Interviewer: The site has a tryptophan on one of its strands, among other aromatic residues and loops. The target is a DUF4430 domain-containing protein from Burkholderia ubonensis, and the binder is a nanobody.

Target: MTTVFDLLTADGMSPALNPQWQGSGASLFITAVGGVEANQGGNGYWWVYFVNGQMPDVACAVYTLQPGDSVAWDYKHYSSGLKQAVHPPLV

Starting binder: QVQLAESGGGLVQPGGSLRLSCSASGGYTLIIIMGWYRQAPGKQRELVASILIVGKGITNYADSVKGRFTISRDNVEKRVYLEMNNLKPEDTAVYYCNAESFLREYWGQGTQVTVSS

Here is the predicted structure of the unmutated complex.
Amino acid sequence: MTTVFDLLTADGMSPALNPQWQGSGASLFITAVGGVEANQGGNGYWWVYFVNGQMPDVACAVYTLQPGDSVAWDYKHYSSGLKQAVHPPLV
Amino acid sequence: QVQLAESGGGLVQPGGSLRLSCSASGGYTLIIIMGWYRQAPGKQRELVASILIVGKGITNYADSVKGRFTISRDNVEKRVYLEMNNLKPEDTAVYYCNAESFLREYWGQGTQVTVSS
């Protein structure tokens, strides 16, 4: 079974990606891709991934891919409007 | 589904100390930040302290608790602690653990802290 993390770190991926991470399993956090550091200097930008255009809420090391899944990584700002747009109302 | 479990509340005299603990369990959600809010009767819920669980452990404190409270983390166990020293009657409140993923916010059920002589 192949995870999103397995895909990112696969031998066939471009060496320029050079992903860096901390932790393992459900706590695995990507700290850099392409030399660009997550939350560099507290800037609020993080490396996140999407599967079939949807952003999962789990670490990439525990997301198991299905045949035909499309994965993308992006460097996105966490706090500006994102939580408001995707957070369901409390009640 | 992330579940937050608080412990460590209670009744103490002014000047006393308490240590709150909160653990996150239930599922594979990647938690980014955890912290503590409090709400006294008739008042709005306010941030007490927060700490980043990922990357560097950057902390924030409400001015009213700075120097008296310390938040810390155990990333392996997905646990945070709030050490509360030199407690004052105005610290009396229900303290809620809070955790955030990139997509969701989670709350504990709260633990009562009462500071009274």

How should I read the results?

Designer: Structures and binding effects are all computed, not measured. Numbering is sequential along each chain, without an antibody scheme. Each design is compared with the reference, the best so far.

Interviewer: Should I worry that Y28H might wreck binding?

Designer: No, it should enhance it, and this becomes the reference. In CDR1, histidine lies against the target's Ala26, Val58 and Val62, as tyrosine does. The pose shifts and binder Ile33 reaches target Leu82, so the benefit may be indirect.

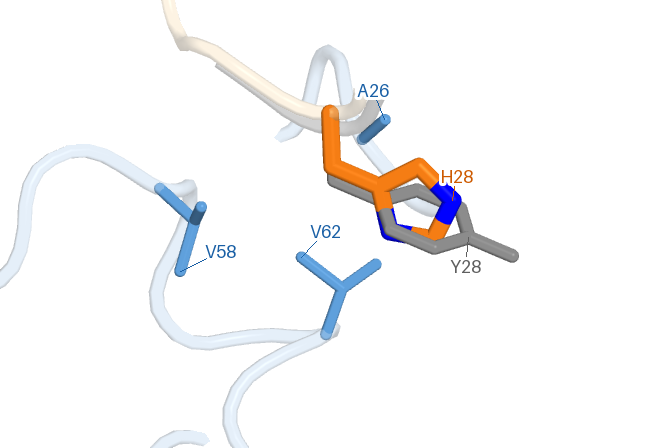
Y28H beside Ala26, Val58 and Val62, with the old side chain gray, the new one orange and target residues blue. Dashes in these pictures mark polar contacts in a single prediction; the text follows the consensus of the predictions, so the two can differ.

Interviewer: What is the effect of L30E?

Designer: Negative, and strongly so in the prediction. CDR1's Leu30 rests on target Ser27 and Ala59 and pairs its backbone with Asp57. Glutamate yields no reliable pose, perhaps because it puts negative charge near that aspartate.

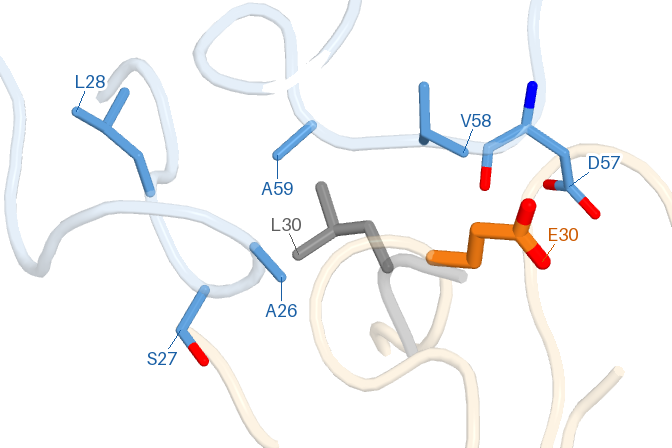
L30E laid onto the earlier pose, near target Ser27, Asp57 and Ala59.

Interviewer: Does S50I strengthen binding?

Designer: No, predicted binding weakens. CDR2's Ser50 touches target Leu82 and hydrogen-bonds to its backbone. Isoleucine lacks the hydroxyl and finds no lasting contact, which may explain the loss.

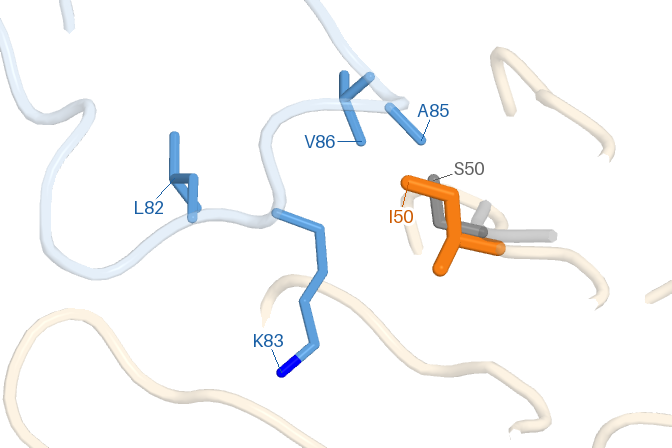
S50I near target Leu82 and Lys83.

Interviewer: Which way do H28D and L52D together push binding?

Designer: Upward in the model, making a new reference. Asp28 retains only target Ala26. In CDR2, position 52 trades packing on target Trp46 for a hydrogen bond to Asn39. Binder Ile32 also reaches Tyr78, while binder Tyr37 and Gly55 bond to Leu82's backbone and Gln22, respectively. Neither mutation can be credited alone.

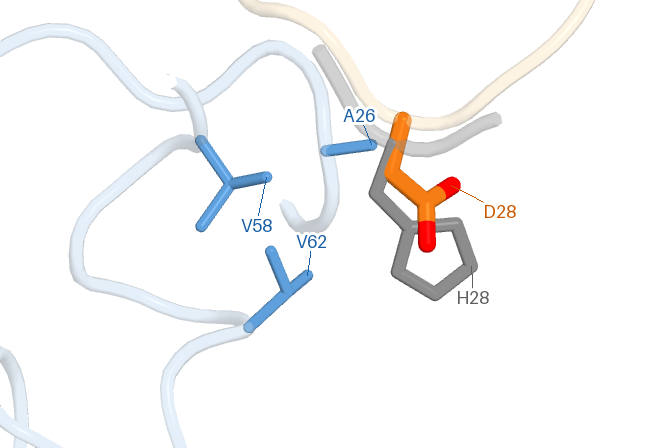
H28D beside target Ala26, Val58 and Val62.

Interviewer: Could G35F with S101T spoil binding?

Designer: Yes, it is predicted to worsen sharply. CDR1's Gly35 only brushes target Leu82, whereas phenylalanine presses on Ser80. In CDR3, Thr101 keeps serine's hydrogen bond to target Asp57 but loses the backbone bond to Tyr78. Binder Ile33 also leaves Leu82. Added bulk at either position could be responsible.

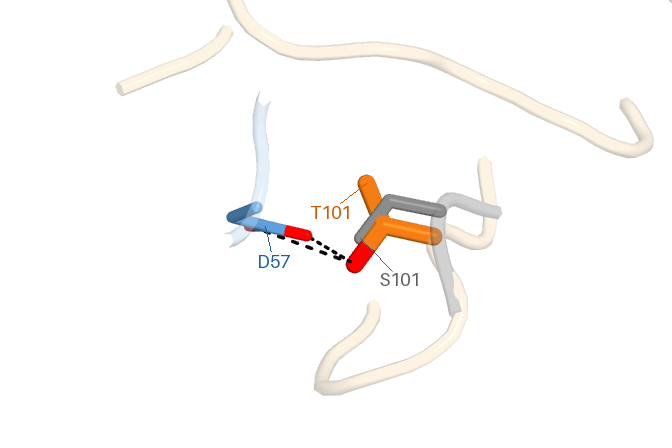
S101T beside target Asp57.

Interviewer: Your verdict on D52L with F102L?

Designer: Negative, with a large predicted loss. Leu52 cannot hydrogen-bond to target Asn39. CDR3's Phe102 spans the target's Trp46, Val48, Met55 and Tyr78, while leucine reaches only the aromatics. A lost bond and a less filled hydrophobic patch may both contribute.

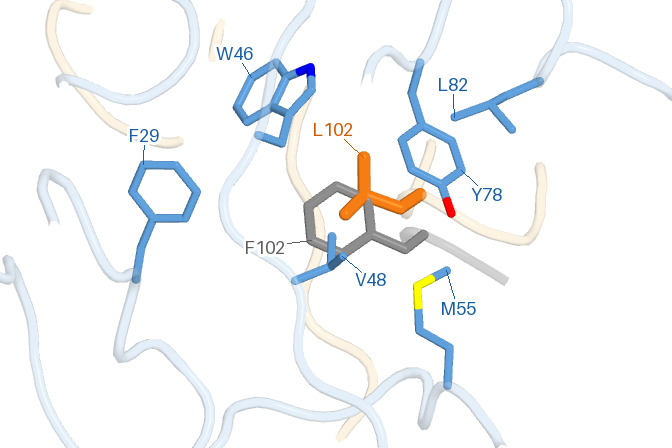
F102L among target Trp46, Val48, Met55 and Tyr78.

Interviewer: Does I32R with F102W beat the reference?

Designer: No, modelled binding is far weaker. In CDR1, Arg32 adds target Trp46 to isoleucine's Tyr78 contact. Trp102 keeps phenylalanine's partners and adds backbone bonds to Asp57 and Leu82. But the pose shifts, and binder Tyr37 loses its bonds to the Gly81 and Leu82 backbone. The larger residues may fit only at a cost elsewhere.

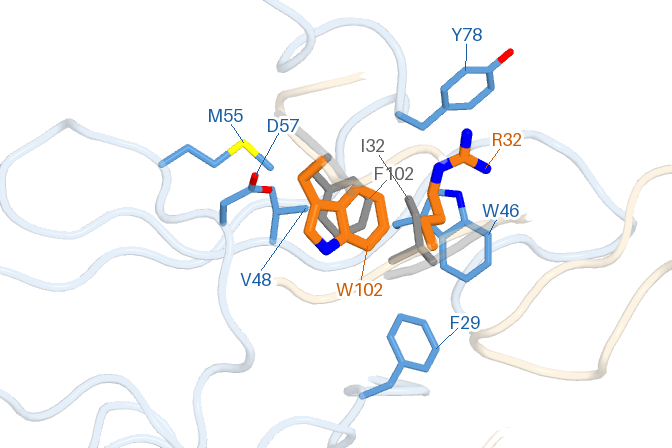
I32R and F102W near target Trp46, Val48, Met55 and Tyr78.

Interviewer: Where do V54F and N98F take binding?

Designer: Downward, by the prediction. CDR2's position 54 still sits on target Phe29 and Trp46, and CDR3's position 98 on Leu82. The rings find no new partners, and the contacts don't explain the decline.

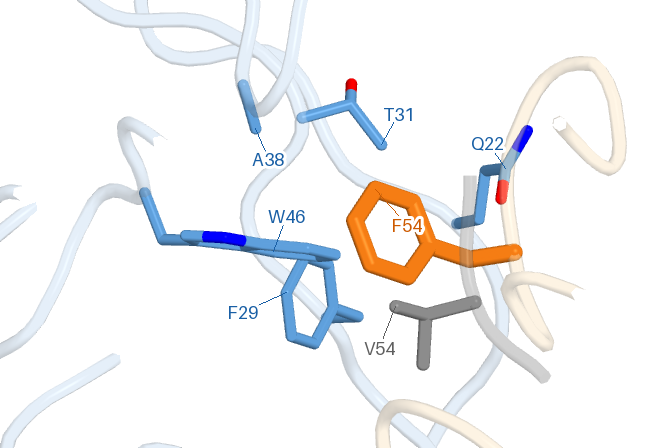
V54F beside target Phe29 and Trp46.

Interviewer: Is N98K a danger to binding?

Designer: No, it seems to leave predicted binding about the same, so the reference stays. Lysine gives up asparagine's contact with target Leu82 and just grazes Gly81, suggesting that this contact is dispensable.

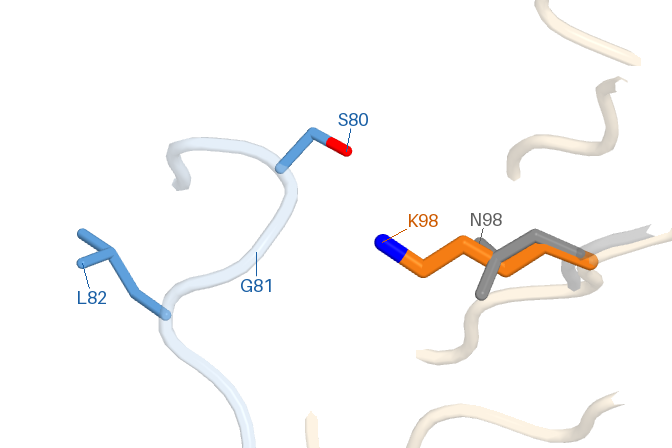
N98K near target Ser80, Gly81 and Leu82.

Interviewer: Sum up D52N with Y106R.

Designer: Negative, says the model. Asn52 loses aspartate's hydrogen bond to target Asn39, and the binder's Lys56 loses its salt bridge to Glu37. CDR3's Tyr106 only skims target Asp57, and arginine makes no stable contact. I suspect the disturbed CDR2 bonds, though the mutations aren't separated.

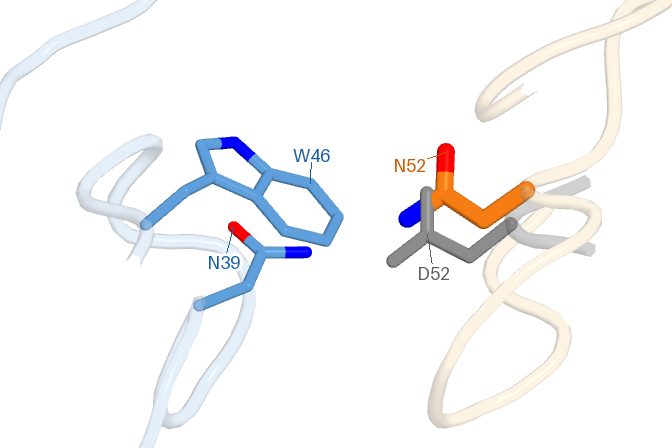
D52N near target Asn39 and Trp46.

Interviewer: Do T29H and G55Y give tighter binding?

Designer: No, it is expected to be much weaker. In CDR1, His29 turns threonine's faint contact with target Asp57 into a hydrogen bond. In CDR2, Tyr55 replaces glycine's backbone bond to target Gln22 with broad packing and a bond to Glu37. Yet the pose moves and binder Leu30 loses its backbone pairing with Asp57, which may outweigh the gains.

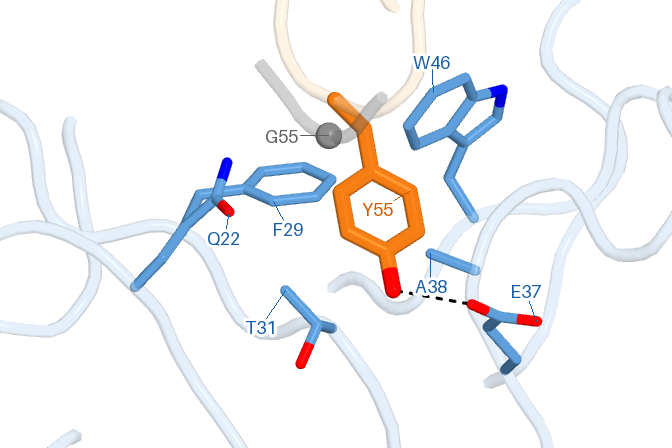
G55Y among target Gln22, Thr31, Glu37, Ala38 and Trp46.

Interviewer: In which direction does E100I move binding?

Designer: Downward, as computed. CDR3's Glu100 hydrogen-bonds to target Tyr78 and Ser80 and to the backbone of Gly81 and Leu82. Isoleucine merely leans on Tyr78, and the pose shifts. This loop appears to want a hydrogen-bond acceptor.

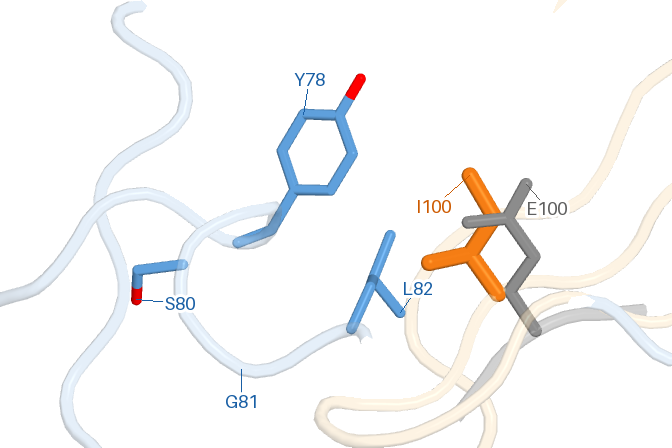
E100I near target Tyr78, Ser80, Gly81 and Leu82.

Interviewer: Should I fear for binding with I32F and F102I?

Designer: Yes, a steep fall is predicted. Phe32 leaves target Tyr78 for Phe29 and Trp46, while Ile102 loses Trp46. Binder Glu100 also loses its bond to Ser80. Swapping the ring and the branched side chain apparently fails to preserve the fit.

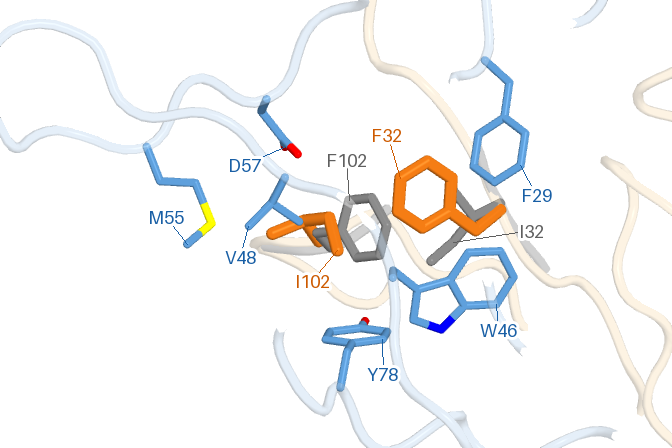
I32F and F102I near target Phe29, Trp46, Val48 and Tyr78.

Interviewer: And T29R?

Designer: Negative, in the model. Arginine forms a salt bridge with target Asp57, which threonine hardly reaches, while binder Asp28 leaves Ala26. The contacts offer no clear reason, but an added salt bridge is no guarantee of improvement.

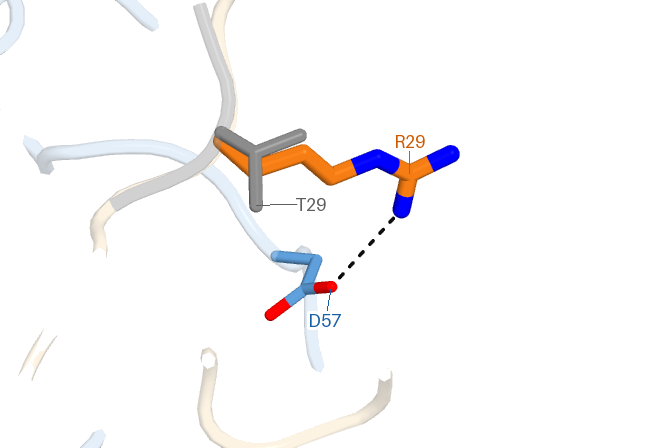
T29R beside target Asp57.

Interviewer: Does G35D with R104T improve on the reference?

Designer: Yes, stronger binding is predicted, and it becomes the reference. Asp35 grazes target Ser80 where glycine grazes Leu82. CDR3's Thr104, like arginine, brushes target Asp57, and now also Lys83. Binder Leu30 gains Val58, but Asp28 leaves Ala26, and Ile33 and Asn98 leave Leu82. A less positive binder might suit Lys83, though the contacts don't settle the cause.

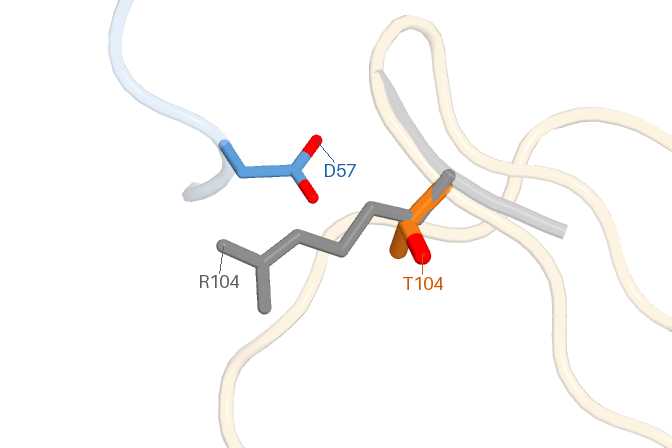
R104T near target Asp57.

Interviewer: Which way does I32L send binding?

Designer: Sharply downward, in the prediction. In this reference, Ile32 touches both target Trp46 and Tyr78, whereas leucine reaches only Phe29. They are isomers, so shape probably matters, consistent with the earlier designs carrying arginine or phenylalanine here.

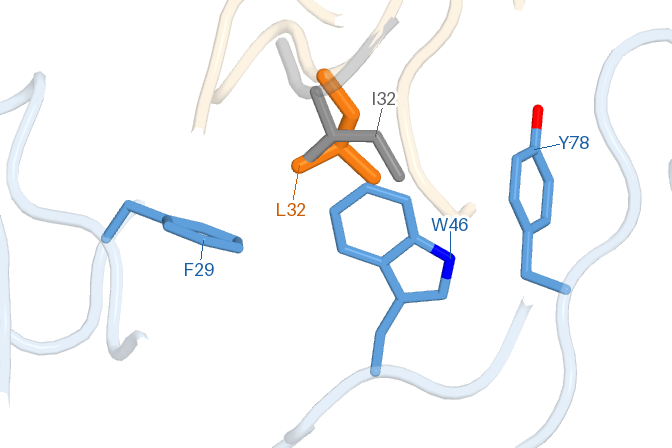
I32L near target Phe29, Trp46 and Tyr78.

Interviewer: Which design is best overall?

Designer: The one carrying Y28D, G35D, L52D and R104T. Its predicted binding is far better than the starting binder's, with moderate confidence in the interface.

Final binder: QVQLAESGGGLVQPGGSLRLSCSASGGDTLIIIMDWYRQAPGKQRELVASIDIVGKGITNYADSVKGRFTISRDNVEKRVYLEMNNLKPEDTAVYYCNAESFLTEYWGQGTQVTVSS

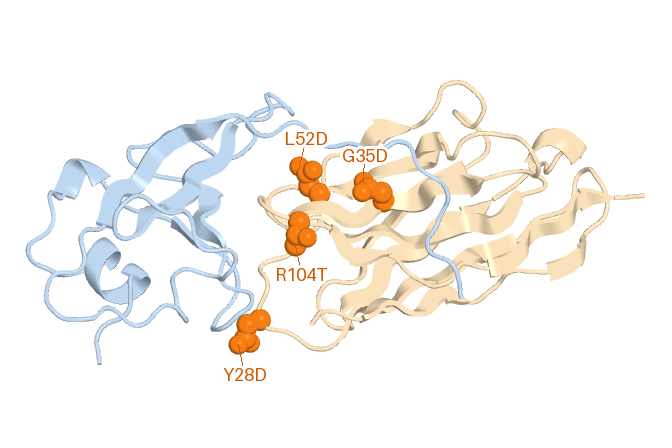
The final complex, with the target pale blue, the binder pale orange and side chains that differ from the start as orange spheres.

Interviewer: What does this target want from a binder?

Designer: The predictions favor closely fitted hydrophobic side chains around target Trp46. Binder Ile32 and Phe102 both touch it and Tyr78, and Val54 touches it and Phe29. The evidence is clearest for Ile32, since positions 54 and 102 change only alongside other mutations. Nearby, binder Leu30 suits the surface by target Ala59.

Around that core, they favor hydrogen-bonding groups on the binder: Glu100 for target Tyr78 and Ser80, with a salt bridge to Lys83, a small hydroxyl at 50 and, less certainly, Asp52 for Asn39 and Ser101 for Asp57. The framework contributes too, with Tyr37 and Trp107 meeting target Leu82.

They argue against negative charge at binder position 30, hydrophobic replacements at 50 or 100, reshaping position 32, and bulky additions at 29 or 55 that gain contacts while disturbing existing ones.